The target is a type II toxin-antitoxin system PemK/MazF family toxin from Cyanophyceae.

Target sequence: MSDFPQQGTIYLAKALKQAGDTKKRPVLIVSVDIRNRYASTVLVVPFSSDIVASAGNPCRILVPAGTGGLEKDSVTMGDLITTVQKSYLERGPYGSIDSQLLQQVLQGVQIAMGIYE

Starting binder sequence: MTFEEVKKLLVEILEKFGIPPEEIGEWFLEALEEFGEKDPKFLEAMKKIVEKYKKKGKVDSKTFFDFAKEVQNLWLEYFRSR

Predicted starting complex, target first:
């Protein structure tokens, strides 16, 4: 019963032009919860089911079907991280991912920014 | 020449999966060349993954996902250990 989108949860979002698609798309909330609670926006990483186009890209993390309620094998596209208005998110989380997978997704975002650990 | 050897092996395994090499990851080959020239051990590790999956002989979607996941894990370990 969260009043705000929590980090690690998946929402269906209205079309994200940065992902090159006019359709609704699953997105992963990656911004920290203190920001998620009080700001009008969140930072998200979009999913894609086109795993061939993303395979081998170190910024993009493969997730098997069933992860977080996703029906298909998918990738998170950390190099396409973007800001969305909370009003663009459909009500209620679509699902969530565990902390290990979240850390890998965040590493993909860091790689896209040249931050290596 | 080491990058070219690994590239050839990658093209061959992608062809077995029915995937033209231009359809895989937007800058994968460019990144492989750049980082492989800096670290031959990275290229050797990639070669071992390709050879492993060539020996399996299966070309179904599950095997491709497993192959792609091993490639992903190699990238993550390379950047973590840099």
């Amino acid at each position: 019963m969260s009043d705000f989108p929590q980090q690690g949860t998946i929402y269906l979002a209205k079309a994200l032009k940065q992902a090159g698609d006019t359709k609704k798309r699953p997105v992963l909330i990656v911004s920290v919860d203190i920001r998620n609670r009080y700001a009008s926006t969140v930072l998200v990483v979009p999913f894609s089911s086109d795993i061939v186009a993303s395979a081998g890209n170190p910024c993009r993390i493969l997730v098997p079907a069933g992860t977080g309620g996703l029906e298909k094998d998918s990738v998170t596209m950390g190099d396409l991280i973007t800001t969305v208005q909370k009003s663009y998110l459909e009500r209620g989380p679509y699902g969530s991912i565990d902390s290990q997978l979240l850390q890998q997704v965040l590493q993909g975002v860091q790689i896209a920014m040249g931050i290596y650990e | 020449m080491t990058f070219e050897e690994v590239k050839k092996l990658l093209v061959e395994i992608l062809e077995k999966f029915g995937i033209p090499p231009e359809e895989i990851g937007e800058w994968f080959l460019e990144a492989l060349e750049e980082f492989g020239e800096k670290d031959p051990k990275f290229l050797e590790a990639m070669k071992k993954i390709v050879e492993k999956y060539k020996k399996k002989g299966k070309v179904d979607s599950k095997t491709f996902f497993d192959f792609a996941k091993e490639v992903q894990n190699l990238w993550l370990e390379y950047f973590r250990s840099r």

All structures and mutation effects here are computed, not measured by experiment.

## Variant 1

The starting binder, the current lead, receives E23D, L76V and S81Q. Its Glu23 grazes the target's Val52 and Ala53, Leu76 sits against Ile61, Gln104 and Gln107, and Ser81 has no stable partner. Do these mutations do anything to predicted binding?

Prediction: Yes, they weaken it greatly, leaving no reliable bound structure. Valine may be too short to replace leucine, but the mutations cannot be judged separately.

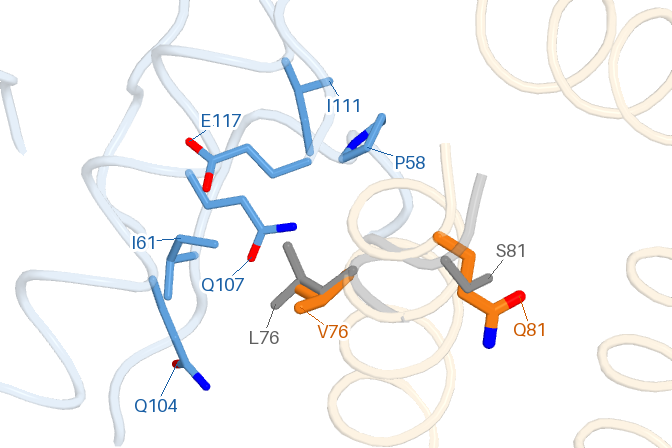
L76V and S81Q, overlaid on the earlier pose near target Ile61, Gln104 and Gln107, with old side chains gray, new ones orange and target residues blue. Here and below, any dashes link polar atoms that lie close in one sampled model; the discussion ignores those that don't recur across predictions.

## Variant 2

This variant combines F65M, W75A and S81K. Binder Phe65 covers target residues Leu62 to Pro64 and Asp73, Trp75 rests on Pro58 and hydrogen-bonds to the Gly56 backbone, and Ser81 is free. Does the combination raise predicted binding?

Prediction: It doesn't; it lowers it sharply, and the binder's placement is uncertain. Losing the phenyl ring, the hydrogen bond or both could be responsible.

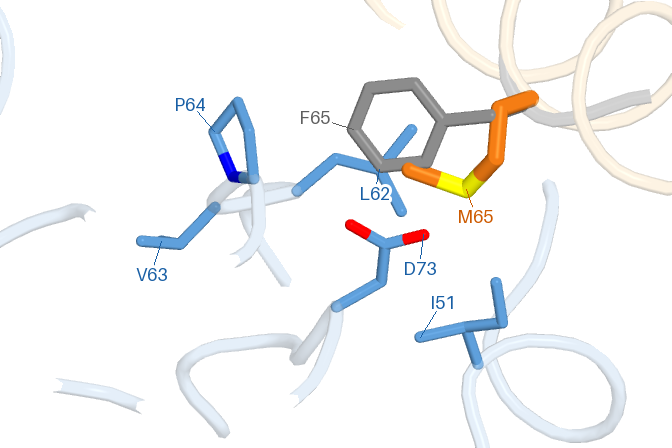
F65M beside target Leu62, Val63, Pro64 and Asp73.

## Variant 3

W27N replaces a binder tryptophan lying along the target's Asn57, Pro58 and Cys59. Is modelled binding diminished?

Prediction: Yes, diminished, with no dependable model of the complex. Small, polar asparagine probably cannot cover this loop as an aromatic ring does.

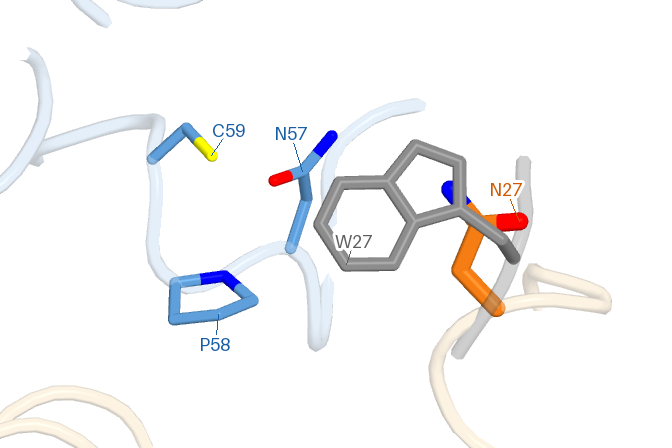
W27N beside target Asn57, Pro58 and Cys59.

## Variant 4

E23M, E26D and F65N come together. Binder Glu23 brushes target Val52 and Ala53, Glu26 brushes Ala53 and Arg60, and Phe65 covers Leu62 to Pro64 and Asp73. How would you characterise their impact on the modelled bound state?

Prediction: It is heavily destabilised, and its geometry is unclear. A polar residue on the largely nonpolar patch under Phe65 is the natural suspect, though it is not tested alone.

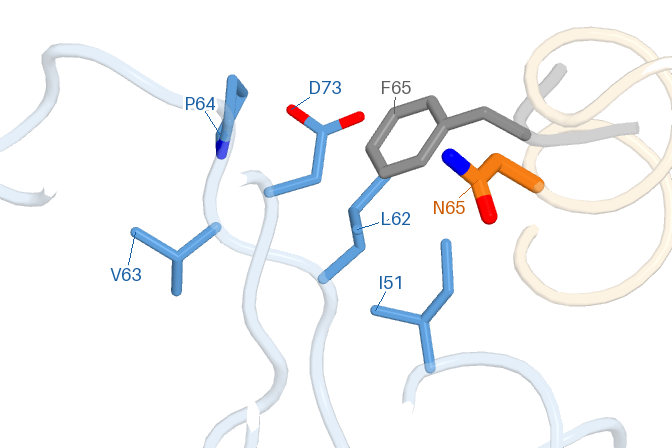
F65N beside target Ile51, Leu62, Val63, Pro64 and Asp73.

## Variant 5

L76Y changes the binder leucine that meets target Ile61, Gln104 and Gln107. Does this variant show enhanced predicted affinity over the current lead?

Prediction: No, it is diminished, and no convincing complex emerges. A long, rigid ring may fit poorly in a space that suits leucine.

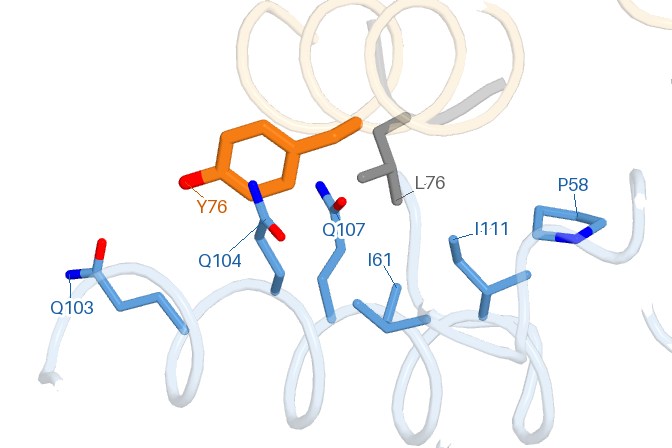
L76Y among target Ile61, Gln104 and Gln107.

## Variant 6

Binder Phe79 nestles against target Pro58, Ile111 and Tyr116. How does F79Q alter the way the binder is predicted to recognise the target?

Prediction: Recognition worsens drastically, and the binder cannot be placed with confidence. These hydrophobic neighbours probably need a ring's broad face, which glutamine lacks.

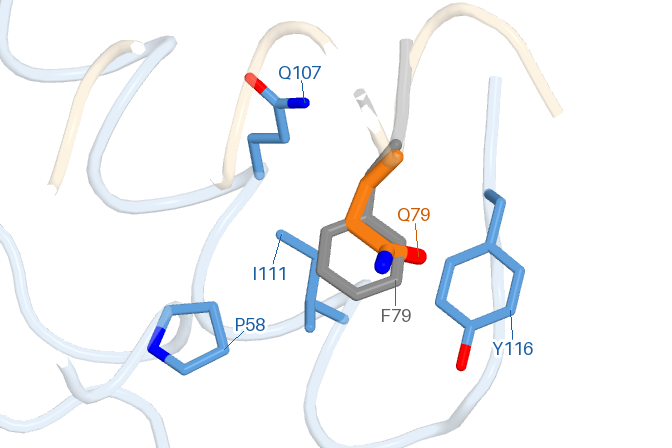
F79Q, overlaid on the earlier pose near target Pro58, Ile111 and Tyr116.

## Variant 7

This variant carries E23L, E26Q and F28M. Binder Glu23 skims target Val52 and Ala53, Glu26 skims Ala53 and Arg60, and Phe28 lies on Gly56. Do the mutations affect computed binding at all?

Prediction: Yes, they weaken it. Without a trustworthy bound structure, the loss cannot be traced to any one of them.

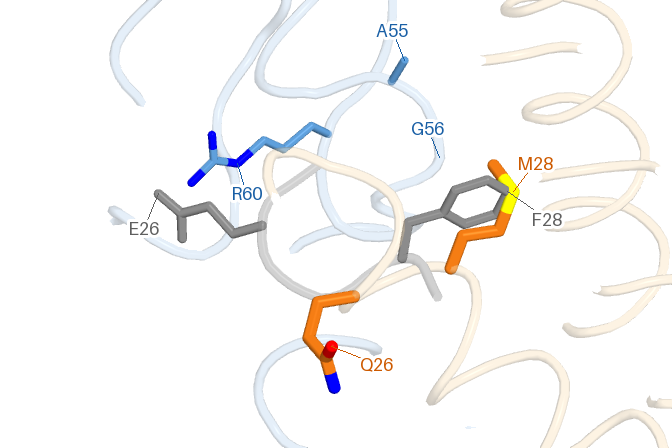
F28M and E26Q near target Ala55, Gly56 and Arg60.

## Variant 8

F64D, A68G and K69R all fall in the binder's fourth helix. Phe64 contacts target Ile51 and Val52, Ala68 lightly touches Ala55 and Leu62, and Lys69 hydrogen-bonds to the Leu62 backbone. Do they raise predicted binding?

Prediction: They don't; they lower it greatly, and the binding mode is unresolved. Aspartate puts charge against hydrophobic side chains and glycine tends to loosen helices, so either could contribute.

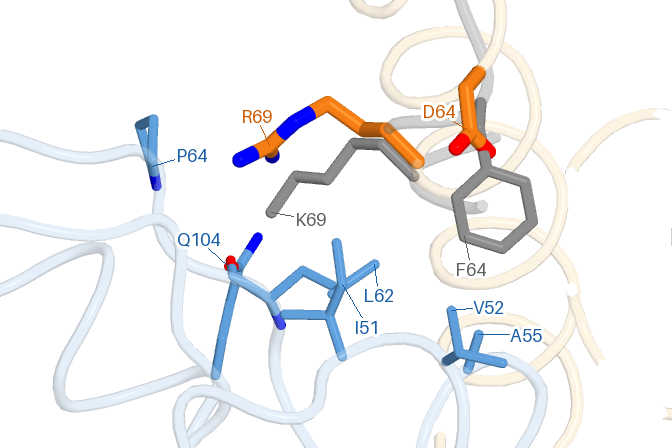
F64D and K69R, overlaid on the earlier pose near target Ile51, Val52, Leu62 and Gln104.

## Variant 9

Binder Trp75 leans on target Pro58 and hydrogen-bonds to the Gly56 backbone. Is predicted binding diminished in the W75Q variant?

Prediction: No; it is enhanced, and this becomes the current lead. Gln75 keeps the hydrogen bond and sits against Gly56 instead of Pro58. Binder Lys69 gains contact with target Leu62 and a hydrogen bond to Gln104, and binder Gln72 bonds to the target's Arg60 backbone, while binder Gly25 loses its backbone bond to target Ala53. A slimmer hydrogen-bond donor may let the helix settle more favorably.

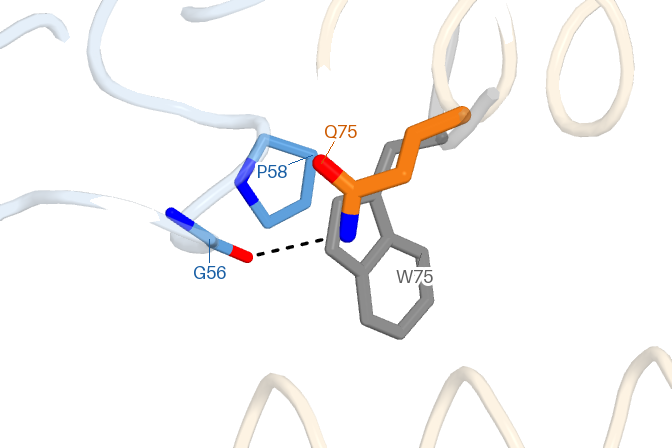
W75Q beside target Gly56 and Pro58.

## Variant 10

F65D changes the binder ring covering target Leu62 to Pro64 and Asp73. What is its impact on the modelled bound state?

Prediction: The bound state is severely destabilised, with no credible structure. Aspartate likely gives up nonpolar contact while also repelling the target's Asp73.

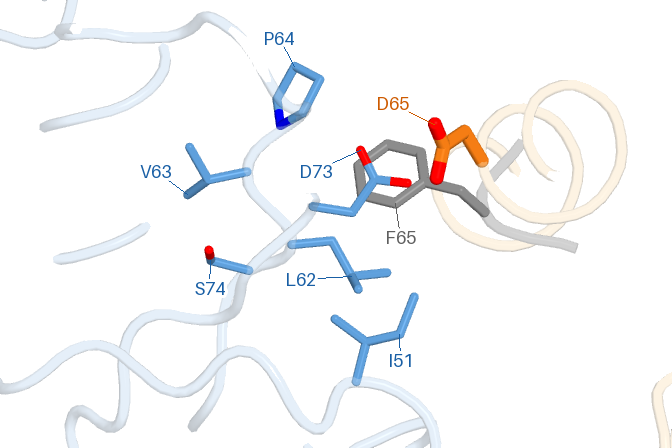
F65D, overlaid on the earlier pose near target Leu62, Val63, Pro64 and Asp73.

## Variant 11

I24D alters a binder loop residue with no lasting target contact in the current lead. Does the variant show enhanced predicted affinity?

Prediction: Yes, enhanced, so I24D is carried forward. Asp24 touches target Val52, and binder Phe28 and Phe64 both reach target Ala55, though binder Trp27 leaves Pro58. Aspartate is no obvious partner for valine, so the benefit may come indirectly from the loop's shape.

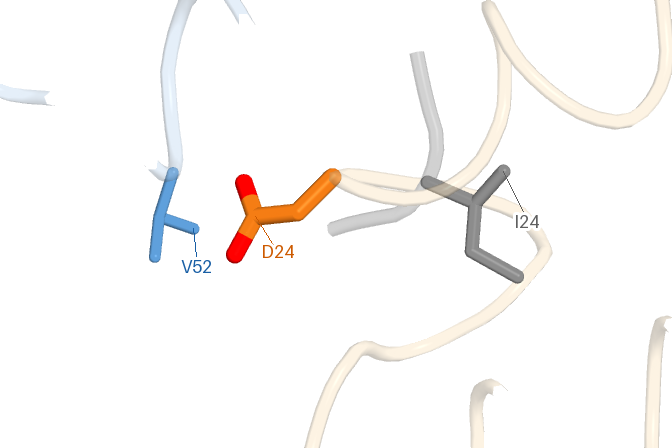
I24D beside target Val52.

## Variant 12

Binder Trp27 now rests on target Gly56 and Asn57. How does W27Y alter predicted recognition?

Prediction: Recognition improves, making this the current lead. Tyr27 extends along the target from Ser54 through Asn57. It keeps the aromatic face that asparagine lacked, and its narrower ring may follow this stretch better than tryptophan does.

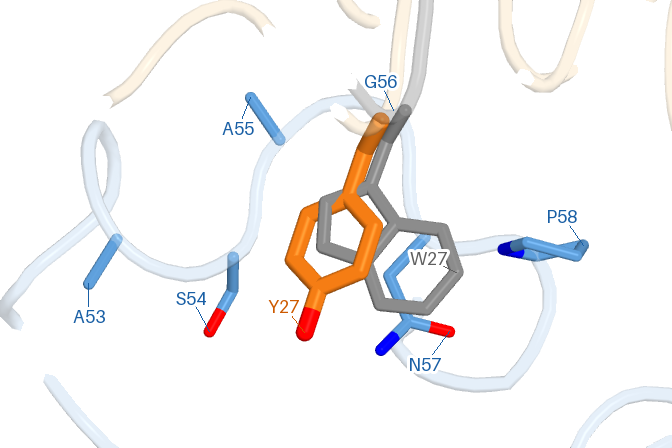
W27Y along target Ser54, Ala55, Gly56 and Asn57.

## Variant 13

Y78F, F79Y and S81M arrive together. Binder Phe79 contacts target Pro58, Ile111 and Tyr116, while Tyr78 and Ser81 have no consistent partners. Do they do anything to predicted binding?

Prediction: Yes, they strengthen it, and all three join the current lead. Tyr79 keeps the same neighbours, and Phe78 and Met81 make no stable target contact. The contacts do not explain the gain, and no single mutation can claim it.

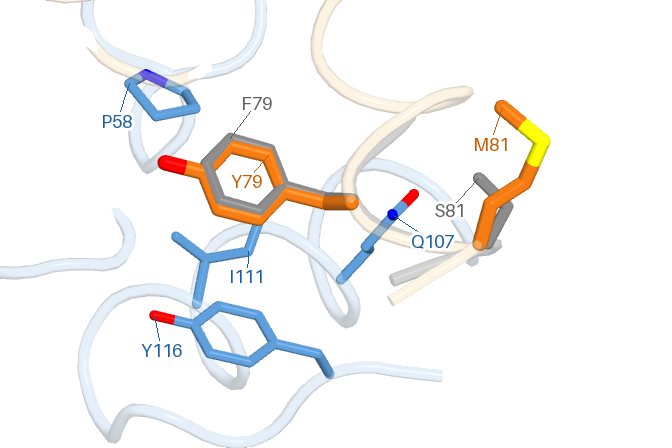
F79Y and S81M near target Pro58, Gln107, Ile111 and Tyr116.

## Variant 14

Binder Phe65 now spans target Ile51, Leu62 to Pro64 and Asp73. Say whether F65R raises predicted binding.

Prediction: It doesn't; it lowers it. Arg65 forms a salt bridge with Asp73 but abandons the other partners, and binder Phe64 loses target Ile51. The charge pair apparently cannot repay the lost hydrophobic contact.

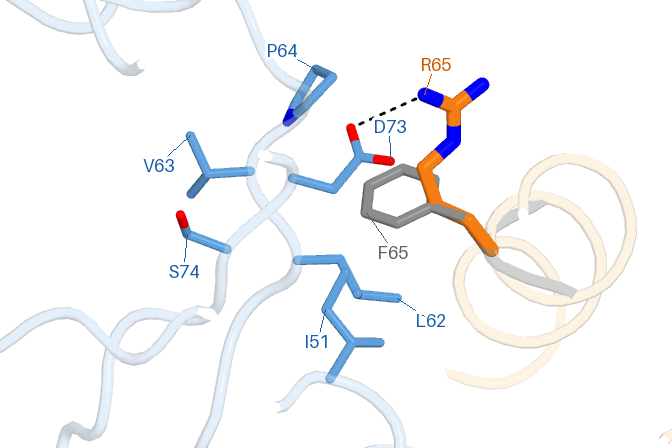
F65R beside target Ile51, Leu62, Val63, Pro64 and Asp73.

## Variant 15

K38T changes a binder loop residue without a regular target partner. Is computed binding diminished?

Prediction: No, it is about the same, and the current lead stays. Thr38 also makes no stable contact, which probably explains the indifference.

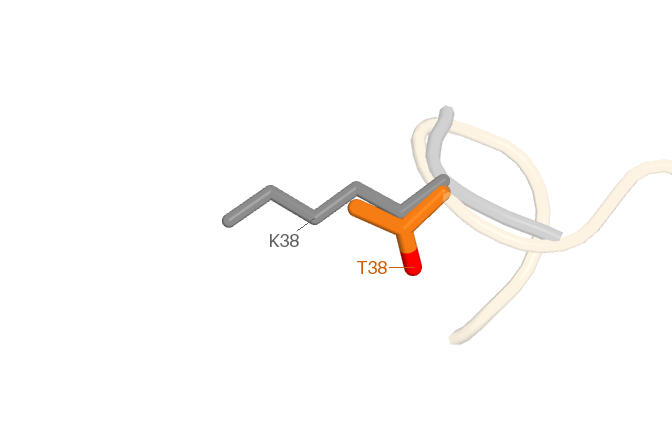
K38T, with no target residue close enough to draw.

## Variant 16

Binder Phe64 sits on target Ile51, Val52 and Ala55. How would you characterise the impact of F64W on the modelled bound state?

Prediction: The bound state is destabilised. Trp64 retains only Ala55, and binder Ile19 loses target Val52. The larger ring seems too bulky to seat on this patch.

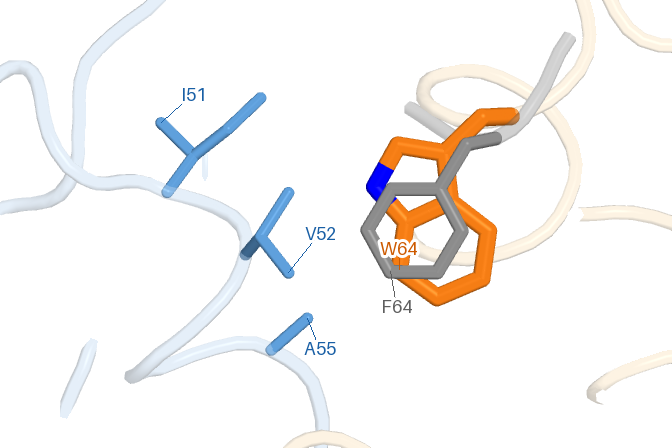
F64W beside target Ile51, Val52 and Ala55.

## Variant 17

This variant combines Y27N, F28L and F65R. Binder Tyr27 touches target Ser54, Gly56 and Asn57, hydrogen-bonding to the last. Phe28 lies on Ala55 and Gly56, and Phe65 spans Ile51, Leu62 to Pro64 and Asp73. Is predicted affinity enhanced over the current lead?

Prediction: No, diminished. Asn27 bonds to the target's Ala53 backbone but loses Ser54 and the hydrogen bond to Asn57. Leu28 keeps its partners, while Arg65 pairs with Asp73 and gives up Val63 and Pro64. Asn27 and Arg65 have each fared poorly alone, so both may contribute.

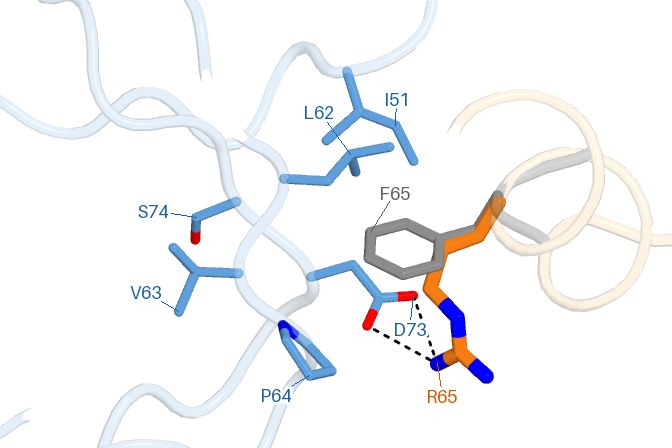
F65R near target Ile51, Leu62, Val63, Pro64 and Asp73.

## Variant 18

F28L alone replaces the binder ring on target Ala55 and Gly56. How does it alter predicted recognition?

Prediction: Recognition is essentially unchanged, and the mutation is not kept. Leu28 holds the same partners, while binder Tyr27 gains target Ala53 and binder Leu76 loses target Ile61. Leucine seems to cover these small residues adequately.

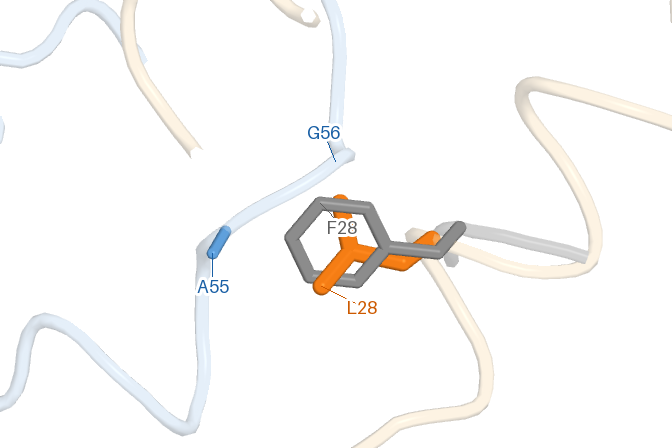
F28L beside target Ala55 and Gly56.

## Variant 19

E34R reverses the charge of a binder helix residue with no persistent target contact. Does it do anything to predicted binding?

Prediction: Not really; it is neutral and is not adopted. Arg34 only grazes target Tyr116. Among other shifts, binder Arg80 trades its hydrogen bond to target Gln107 for a backbone bond with Glu117. Position 34 is probably too peripheral to matter much.

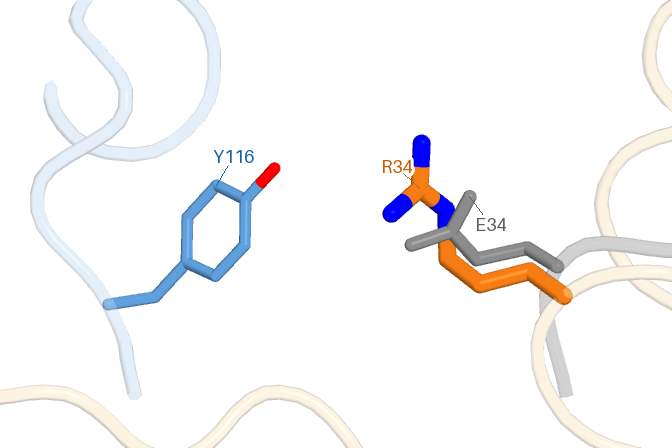
E34R near target Tyr116.

## What the target wants

The best design is variant 13, carrying I24D, W27Y, W75Q, Y78F, F79Y and S81M. It is predicted to bind far better than the start, through a confidently modelled interface.

Final binder sequence: MTFEEVKKLLVEILEKFGIPPEEDGEYFLEALEEFGEKDPKFLEAMKKIVEKYKKKGKVDSKTFFDFAKEVQNLQLEFYRMR

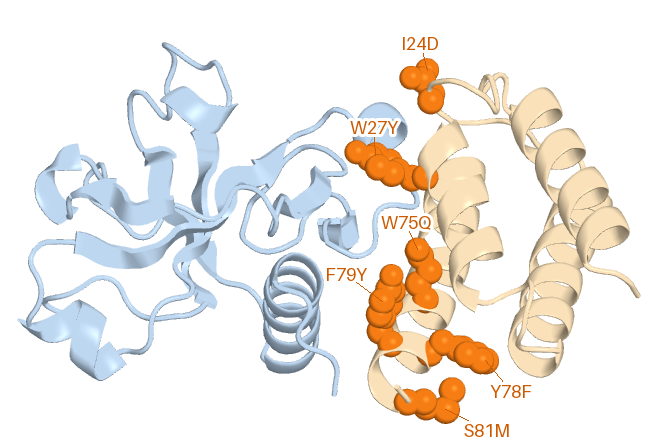
The final complex, with the target pale blue, the binder pale orange and side chains that differ from the start as orange spheres.

The predictions favor well-fitted hydrophobic side chains on the binder's fourth helix: Phe64 on the target's Ile51, Val52 and Ala55, Phe65 over Leu62 to Pro64, Leu76 against Ile61, and phenylalanine or tyrosine at 79 against Pro58, Ile111 and Tyr116.

Between these, the models place polar binder residues. Lys69, Gln72 and Gln75 hydrogen-bond to the target backbone at Leu62, Arg60 and Gly56, with glutamine preferred to tryptophan at 75. Binder Asn73 and Arg80 reach target Gln104 and Gln107, though neither was varied. Along target Val52 to Asn57, the predictions favor binder Asp24, Tyr27, and phenylalanine or leucine at 28.

They disfavor polar or charged replacements for the binder's rings at 65 and 79, even when a salt bridge forms, as well as asparagine at 27 and oversized rings at 64 and 76. The changes tried at binder positions 34 and 38 make little predicted difference.